Engineer: The target is a DUF4440 domain-containing protein from Hyphomicrobiales: MRTISTAILGLAVSIGLAGSVEAQSARSDIEAALVTFTKAFNAKDAAAVAAHYTEDAAVLPPDSRRVDGRGKIQQFWQGAIDGGVSDLALEAVEISESGNFAFEVGKFTLKAPGKDDKPVDQAGKYVVIWKKGTDGAWQLYRDIWNADPATQQ

The starting design is a 71-residue minibinder: DDLDDLDDDDIKFYRKEFRKIYDVLLNLADDFDEEELEVLENPDFDDPDDIRKLYRYFKGFFFYFLPRPSR

Predicted starting complex, target first:
């Protein structure tokens, strides 16, 4: 007498449909925005980076005053670019969507100038609150981050 | 951490780095308080004490991007 697992087939179909067609979710749109964000930063285009934020966004850097508004956020990222930060990579780890907001926890890596012109690798984590605009685009609304402990510096 | 712990190599490094971003800091200045504005008013980049003052108020611009100063 053979045992037939019909439930496996039904589960596979459900997973396939959920993952392929209806996944124009906040996650896929946010991951695409992270790609264009990092491309803009690594091309040293602070204006294109800032355009990923809402007009009334804020960034909350460690050990610094918050920076409010897209114009000031552009200046903040211009400072990072002028200071020699490069090779930015962002990875979304967790994304939770609720209405016109999404909450992302992610990881970053970058290269920064070190003493004696020796670049250092940095890694850390961030939280971004994303806001969906009236045009349907997801933009950064609140952006907070800090570094992980250094492996060796 | 402690502002007074910047050694000579730290001062040399931050002198260079603050020169790079000084104009950006000026463009953000309308959000700064009186103490921050006083530090930005015509700093002498060859004066280590002016570098320590810039570091005290604006090190957050570098935390994400630079190693912390040594003890």
């Amino acid at each position: 007498m053979r045992t037939i697992s019909t439930a496996i087939l039904g589960l596979a179909v459900s997973i396939g449909l959920a993952g392929s067609v209806e996944a124009q979710s906040a996650r896929s749109d946010i991951e695409a925005a992270l790609v264009t964000f990092t491309k803009a930063f690594n091309a040293k285009d602070a204006a294109a980076v800032a355009a990923h934020y809402t007009e009334d966004a804020a960034v909350l850097p460690p050990d610094s005053r918050r920076v409010d508004g897209r114009g000031k956020i552009q200046q903040f990222w211009q400072g990072a670019i002028d200071g020699g930060v490069s090779d930015l990579a962002l990875e979304a780890v967790e994304i939770s969507e609720s209405g016109n907001f999404a909450f992302e926890v992610g990881k970053f890596t970058l290269k920064a100038p070190g003493k004696d012109d020796k670049p250092v690798d940095q890694a850390g984590k961030y939280v971004v609150i994303w806001k969906k605009g009236t045009d349907g685009a997801w933009q950064l609304y609140r952006d907070i981050w800090n570094a992980d402990p250094a492996t060796q510096q | 951490d402690d502002l007074d712990d910047l050694d000579d190599d730290d001062i040399k490094f931050y002198r260079k780095e603050f020169r790079k971003i000084y104009d950006v800091l000026l463009n953000l200045a309308d959000d700064f308080d009186e103490e921050e504005l006083e530090v930005l008013e015509n700093p002498d980049f060859d004066d280590p004490d002016d570098i320590r003052k810039l570091y005290r108020y604006f090190k957050g611009f570098f935390f994400y991007f630079l190693p912390r100063p040594s003890r």

Where does it sit?

Analyst: The site spans the target's P61–R65 loop, its K72–G83 helix, and strand and loop residues around L110–D117. Every structure and binding effect here is a computed prediction rather than a measurement.

Engineer: Binder D10 and E36 form salt bridges with target K115 and R65, and binder K20 rests against target D82 and G83. Which direction does binding move with D10W, K20H and E36K?

Analyst: Downward, in the prediction. No reliable pose emerges. Losing both bridges may hurt, but the mutations cannot be judged separately.

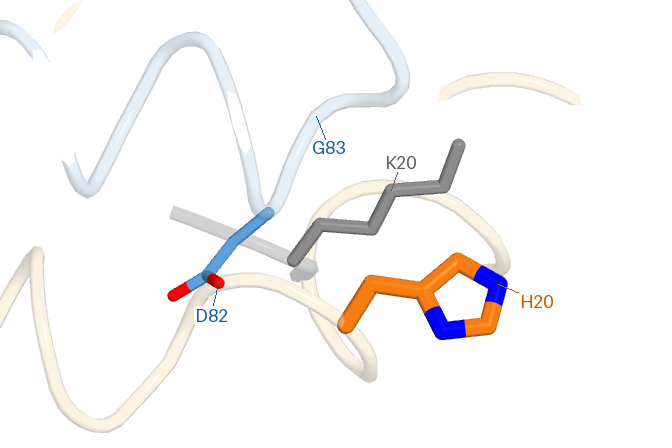
K20H beside target D82 and G83, with the old side chain gray, the new one orange and target residues blue. These views use one predicted model apiece and draw its polar contacts as dashes; some don't hold up in repeat predictions, and the text doesn't count them.

Engineer: Does E36Y alone, replacing that partner of target R65, improve recognition?

Analyst: No, predicted recognition worsens. The pose is again uncertain; R65 probably favors a negative partner.

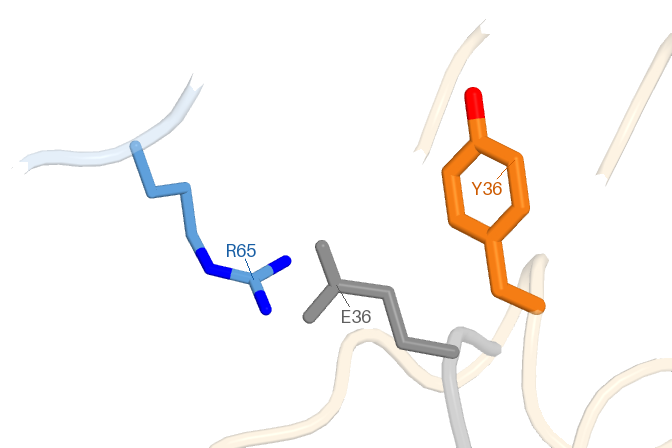
E36Y beside target R65.

Engineer: Binder I21 touches target G79. After I21T, does binding go down?

Analyst: No, predicted binding goes up, and this mutant becomes the current lead. T21 meets target D82, while binder K20 gains a hydrogen bond to target G83's backbone. The smaller side chain may let the helices settle differently.

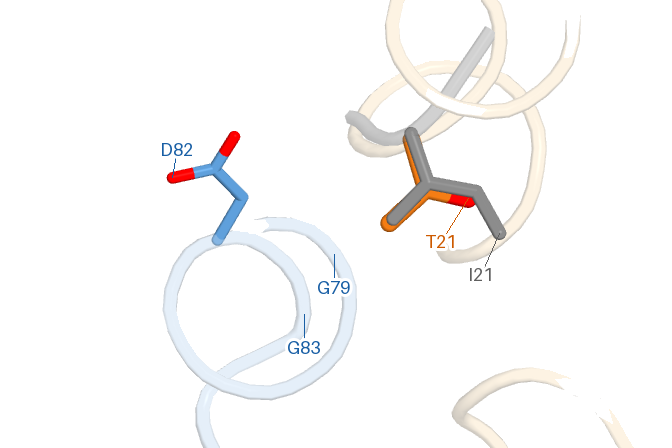
I21T with target G79, D82 and G83.

Engineer: Binder L28 touches target K72 and Q75, Y57 has no steady partner, and Y64 touches target P62. Which way does binding move with L28M, Y57H and Y64W?

Analyst: Upward, as modelled, and all three carry forward. M28 keeps target Q75, H57 stays unengaged, and W64 reaches target P61, P62, F76, W77, L110 and W145. The larger ring plausibly fills this hydrophobic pocket, though its contribution is not isolated.

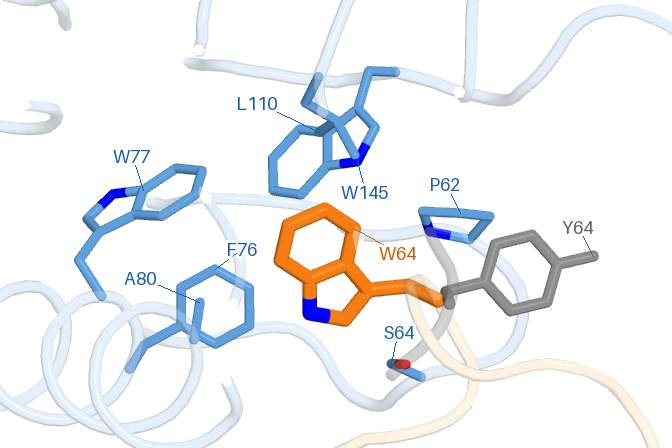
Y64W among target P62, F76, W77, L110 and W145.

Engineer: Binder K16 pairs with target D117, E17 touches target P113, and D31 touches target K72. Do K16I, E17Q and D31L improve recognition?

Analyst: No, predicted recognition worsens sharply. I16 loses the salt bridge, Q17 only grazes the target, and L31 meets target V67 and K72. Removing charges that complement the target is a likely cost.

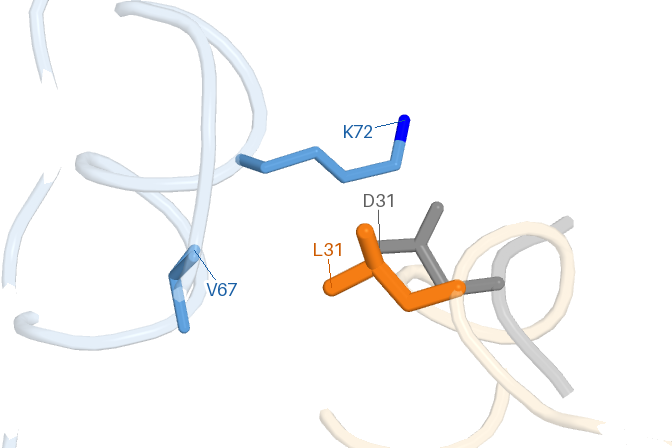
D31L with target V67 and K72.

Engineer: Binder K20 hydrogen-bonds to target G83, while binder F63 lacks a stable contact. After K20H and F63R, does binding drop?

Analyst: Yes, it is predicted to drop. H20 loses that bond and merely brushes target D82, and R63 finds no partner. Either mutation could be responsible.

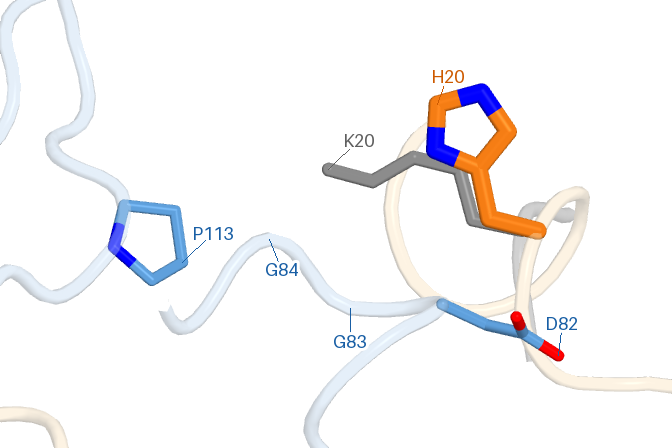
K20H with target D82, G83, G84 and P113.

Engineer: Binder V24 lies against target Q75, Q78 and G79, and D30 grazes target K72. Where does binding go with V24T and D30E?

Analyst: Steeply downward, by prediction. T24 keeps target Q78 and hydrogen-bonds to target D82, E30 has no steady contact, and binder W64 and F65 lose some packing. The new bond may be poor compensation for nonpolar contact.

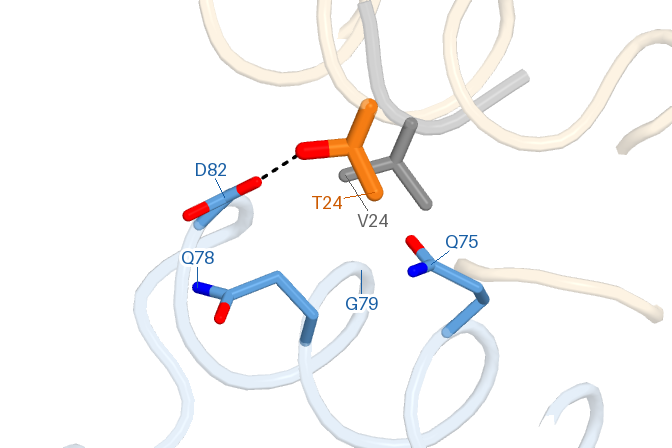
V24T with target Q75, Q78, G79 and D82.

Engineer: Binder E17 touches target P113, T21 touches target D82, and W64 occupies the pocket. Do E17Q, T21I and W64F improve recognition?

Analyst: No, predicted recognition is about the same, so the current lead stays. Q17 hydrogen-bonds to target G83's backbone, I21 returns to target G79, and F64 retains target P62, L110 and W145. Gains and losses may cancel.

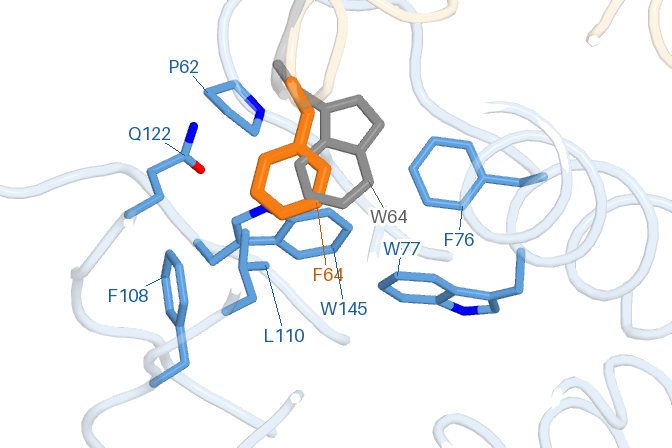
W64F among target P62, F76, W77, L110 and W145.

Engineer: Binder F13 covers target P113, G114 and K115. After F13S, does binding fall?

Analyst: Yes, predicted binding falls a long way. Serine holds none of those contacts, suggesting that this stretch needs a broad side chain against it.

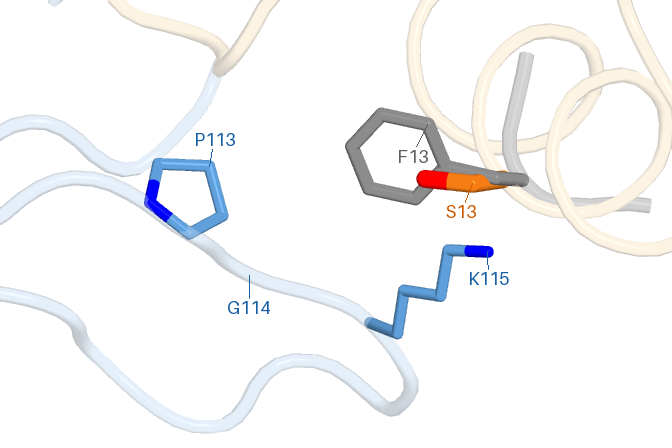
F13S with target P113, G114 and K115.

Engineer: Binder G60 skims target D63, S64 and R65. Which direction does binding take with G60K?

Analyst: Far downward, as computed, with no dependable pose. Repulsion between lysine and target R65 is one possible reason.

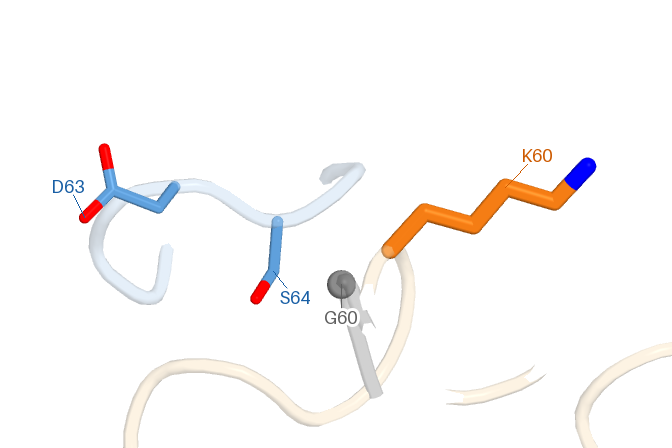
G60K near target D63 and S64.

Engineer: Binder E17 leans on target P113. Does E17I improve recognition?

Analyst: Yes, predicted recognition improves, and I17 joins the current lead. It still touches P113, where a nonpolar side chain probably suits the proline ring better. Binder K20 loses its bond to target G83, so that bond appears dispensable.

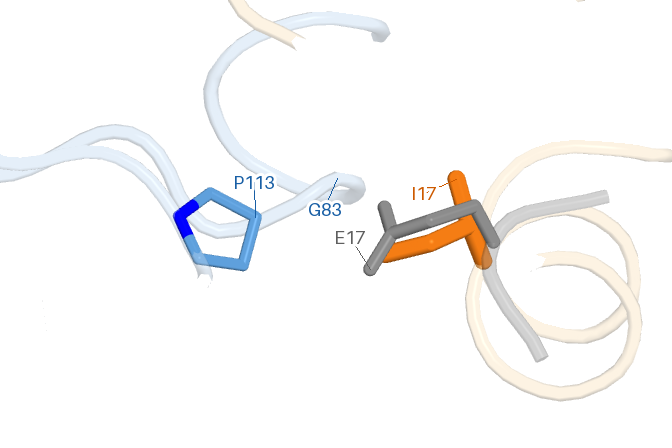
E17I with target G83 and P113.

Engineer: Binder F13 covers target P113–K115, F61 contacts target S64 and R65, and F65 contacts target A80, G83, V85, A112, P113 and Q122. After F13H, F61V and F65L, does binding go down?

Analyst: Yes, modelled binding goes down. H13 keeps its contacts, but V61 hardly reaches the target and L65 disengages. The pose shifts, with binder F63 taking over some of binder W64's pocket contacts. The two lost loop rings may have held the arrangement in place.

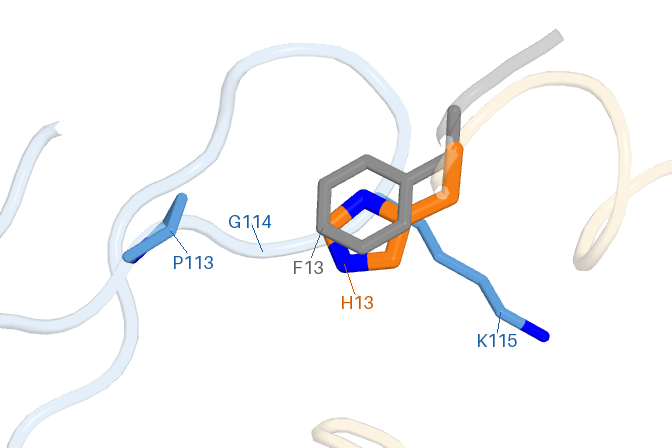
F13H with target P113, G114 and K115.

Engineer: Binder P43 has no steady partner, and G60 now hydrogen-bonds through its backbone to target S64 and R65. Which way does binding move with P43V and G60D?

Analyst: Upward, in the prediction, and both are kept. V43 stays off the interface, while D60 retains the backbone bond to target R65 and adds a salt bridge to it. Alongside G60K, this suggests that charge matters here, although V43 may contribute.

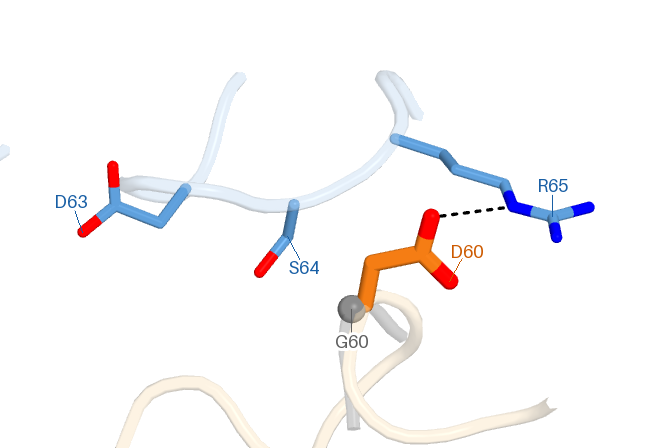
G60D with target D63, S64 and R65.

Engineer: Binder K16 pairs with target D117, and binder R56 has no lasting contact. Do K16R and R56K improve recognition?

Analyst: No, predicted recognition is essentially unaffected, and this mutant is set aside. R16 keeps the bridge and adds a hydrogen bond to target G114's backbone, apparently for little gain. K56 remains unengaged.

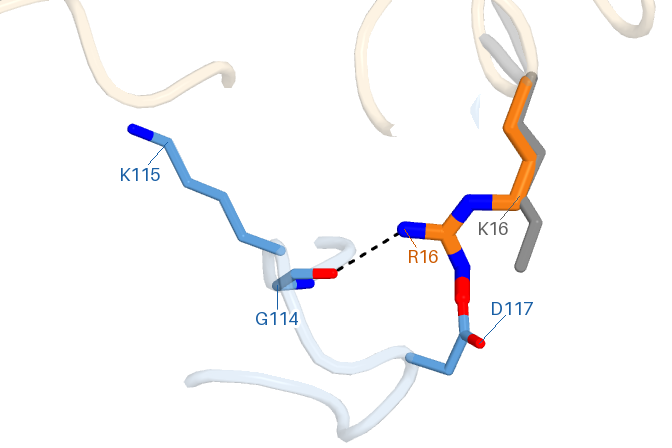
K16R with target G114, K115 and D117.

Engineer: Binder V24 touches target Q78 and G79, D31 pairs with target K72, and F62 touches target F76 and G79. After V24Y, D31Q and F62M, does binding decline?

Analyst: Yes, predicted binding declines greatly. Y24 adds contacts with target Q75 and D82, M62 keeps the same partners, and Q31 loses the salt bridge. That loss, or tyrosine's bulk between the helices, may outweigh the added contacts.

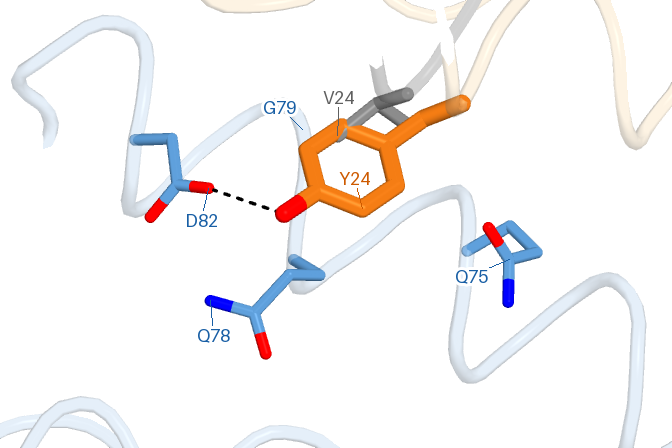
V24Y with target Q75, Q78, G79 and D82.

Engineer: Binder K16 pairs with target D117, N27's backbone bonds to target Q75, and R68 brushes target K115. Where does binding move with K16R, N27D and R68P?

Analyst: Upward, as modelled, and all three enter the current lead. R16 keeps the bridge and bonds to target G114, D27 keeps its backbone bond, and P68 gains one to target K115. Since K16R brings no gain alongside R56K, the others may matter more, perhaps through proline stiffening the loop.

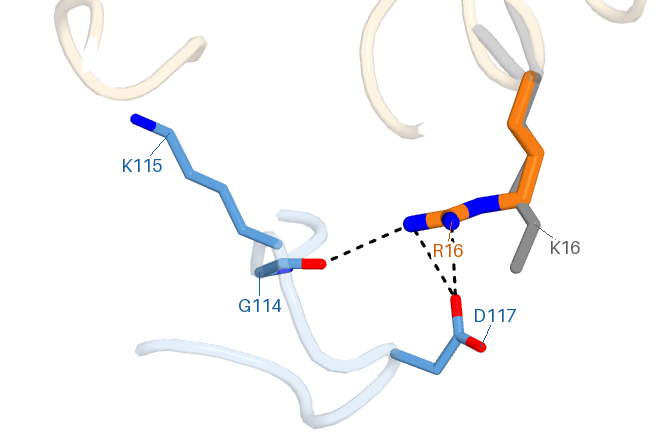
K16R beside target G114, K115 and D117.

Engineer: Binder F13 still covers target P113–K115. Does F13Y improve recognition?

Analyst: No, predicted recognition stays about level, so F13 remains. Y13 keeps the packing and adds a hydrogen bond to target P113's backbone, suggesting that the ring does most of the work.

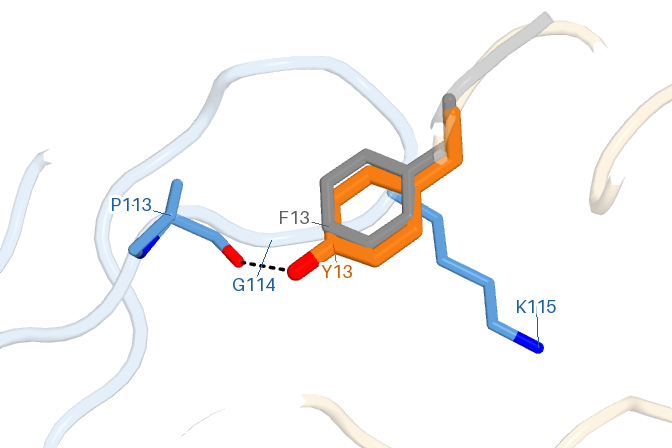
F13Y with target P113, G114 and K115.

Engineer: Which design comes out best overall?

Analyst: The one carrying K16R, E17I, I21T, N27D, L28M, P43V, Y57H, G60D, Y64W and R68P. It has a confidently modelled interface and is predicted to bind far better than the start: DDLDDLDDDDIKFYRRIFRKTYDVLLDMADDFDEEELEVLENVDFDDPDDIRKLYRHFKDFFFWFLPPPSR

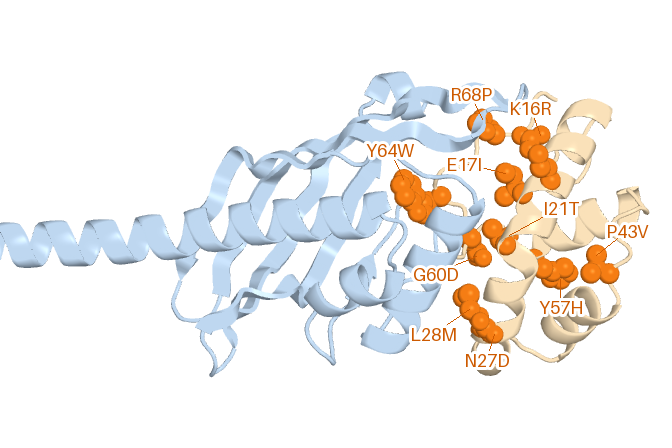
The final complex, with the target pale blue, the binder pale orange and side chains that differ from the start as orange spheres.

Engineer: What does this target want from a binder?

Analyst: The predictions favor aromatic and nonpolar packing bordered by complementary charges. On the binder's first helix, that means phenylalanine or tyrosine at 13 and isoleucine at 17 against target P113, with threonine at 21 and probably a compact valine at 24. In the binder's loop, they favor an aromatic at 64 for the pocket around target W145, flanked by phenylalanines at 61 and 65, though that evidence comes from combined mutations.

They also favor acidic binder residues at 36 and 60 for target R65, and probably an acid at 31 for target K72 and a base at 16 for target D117. The predictions argue against serine at 13, lysine at 60, removing those charge pairs, and assuming that an extra hydrogen bond will improve predicted binding.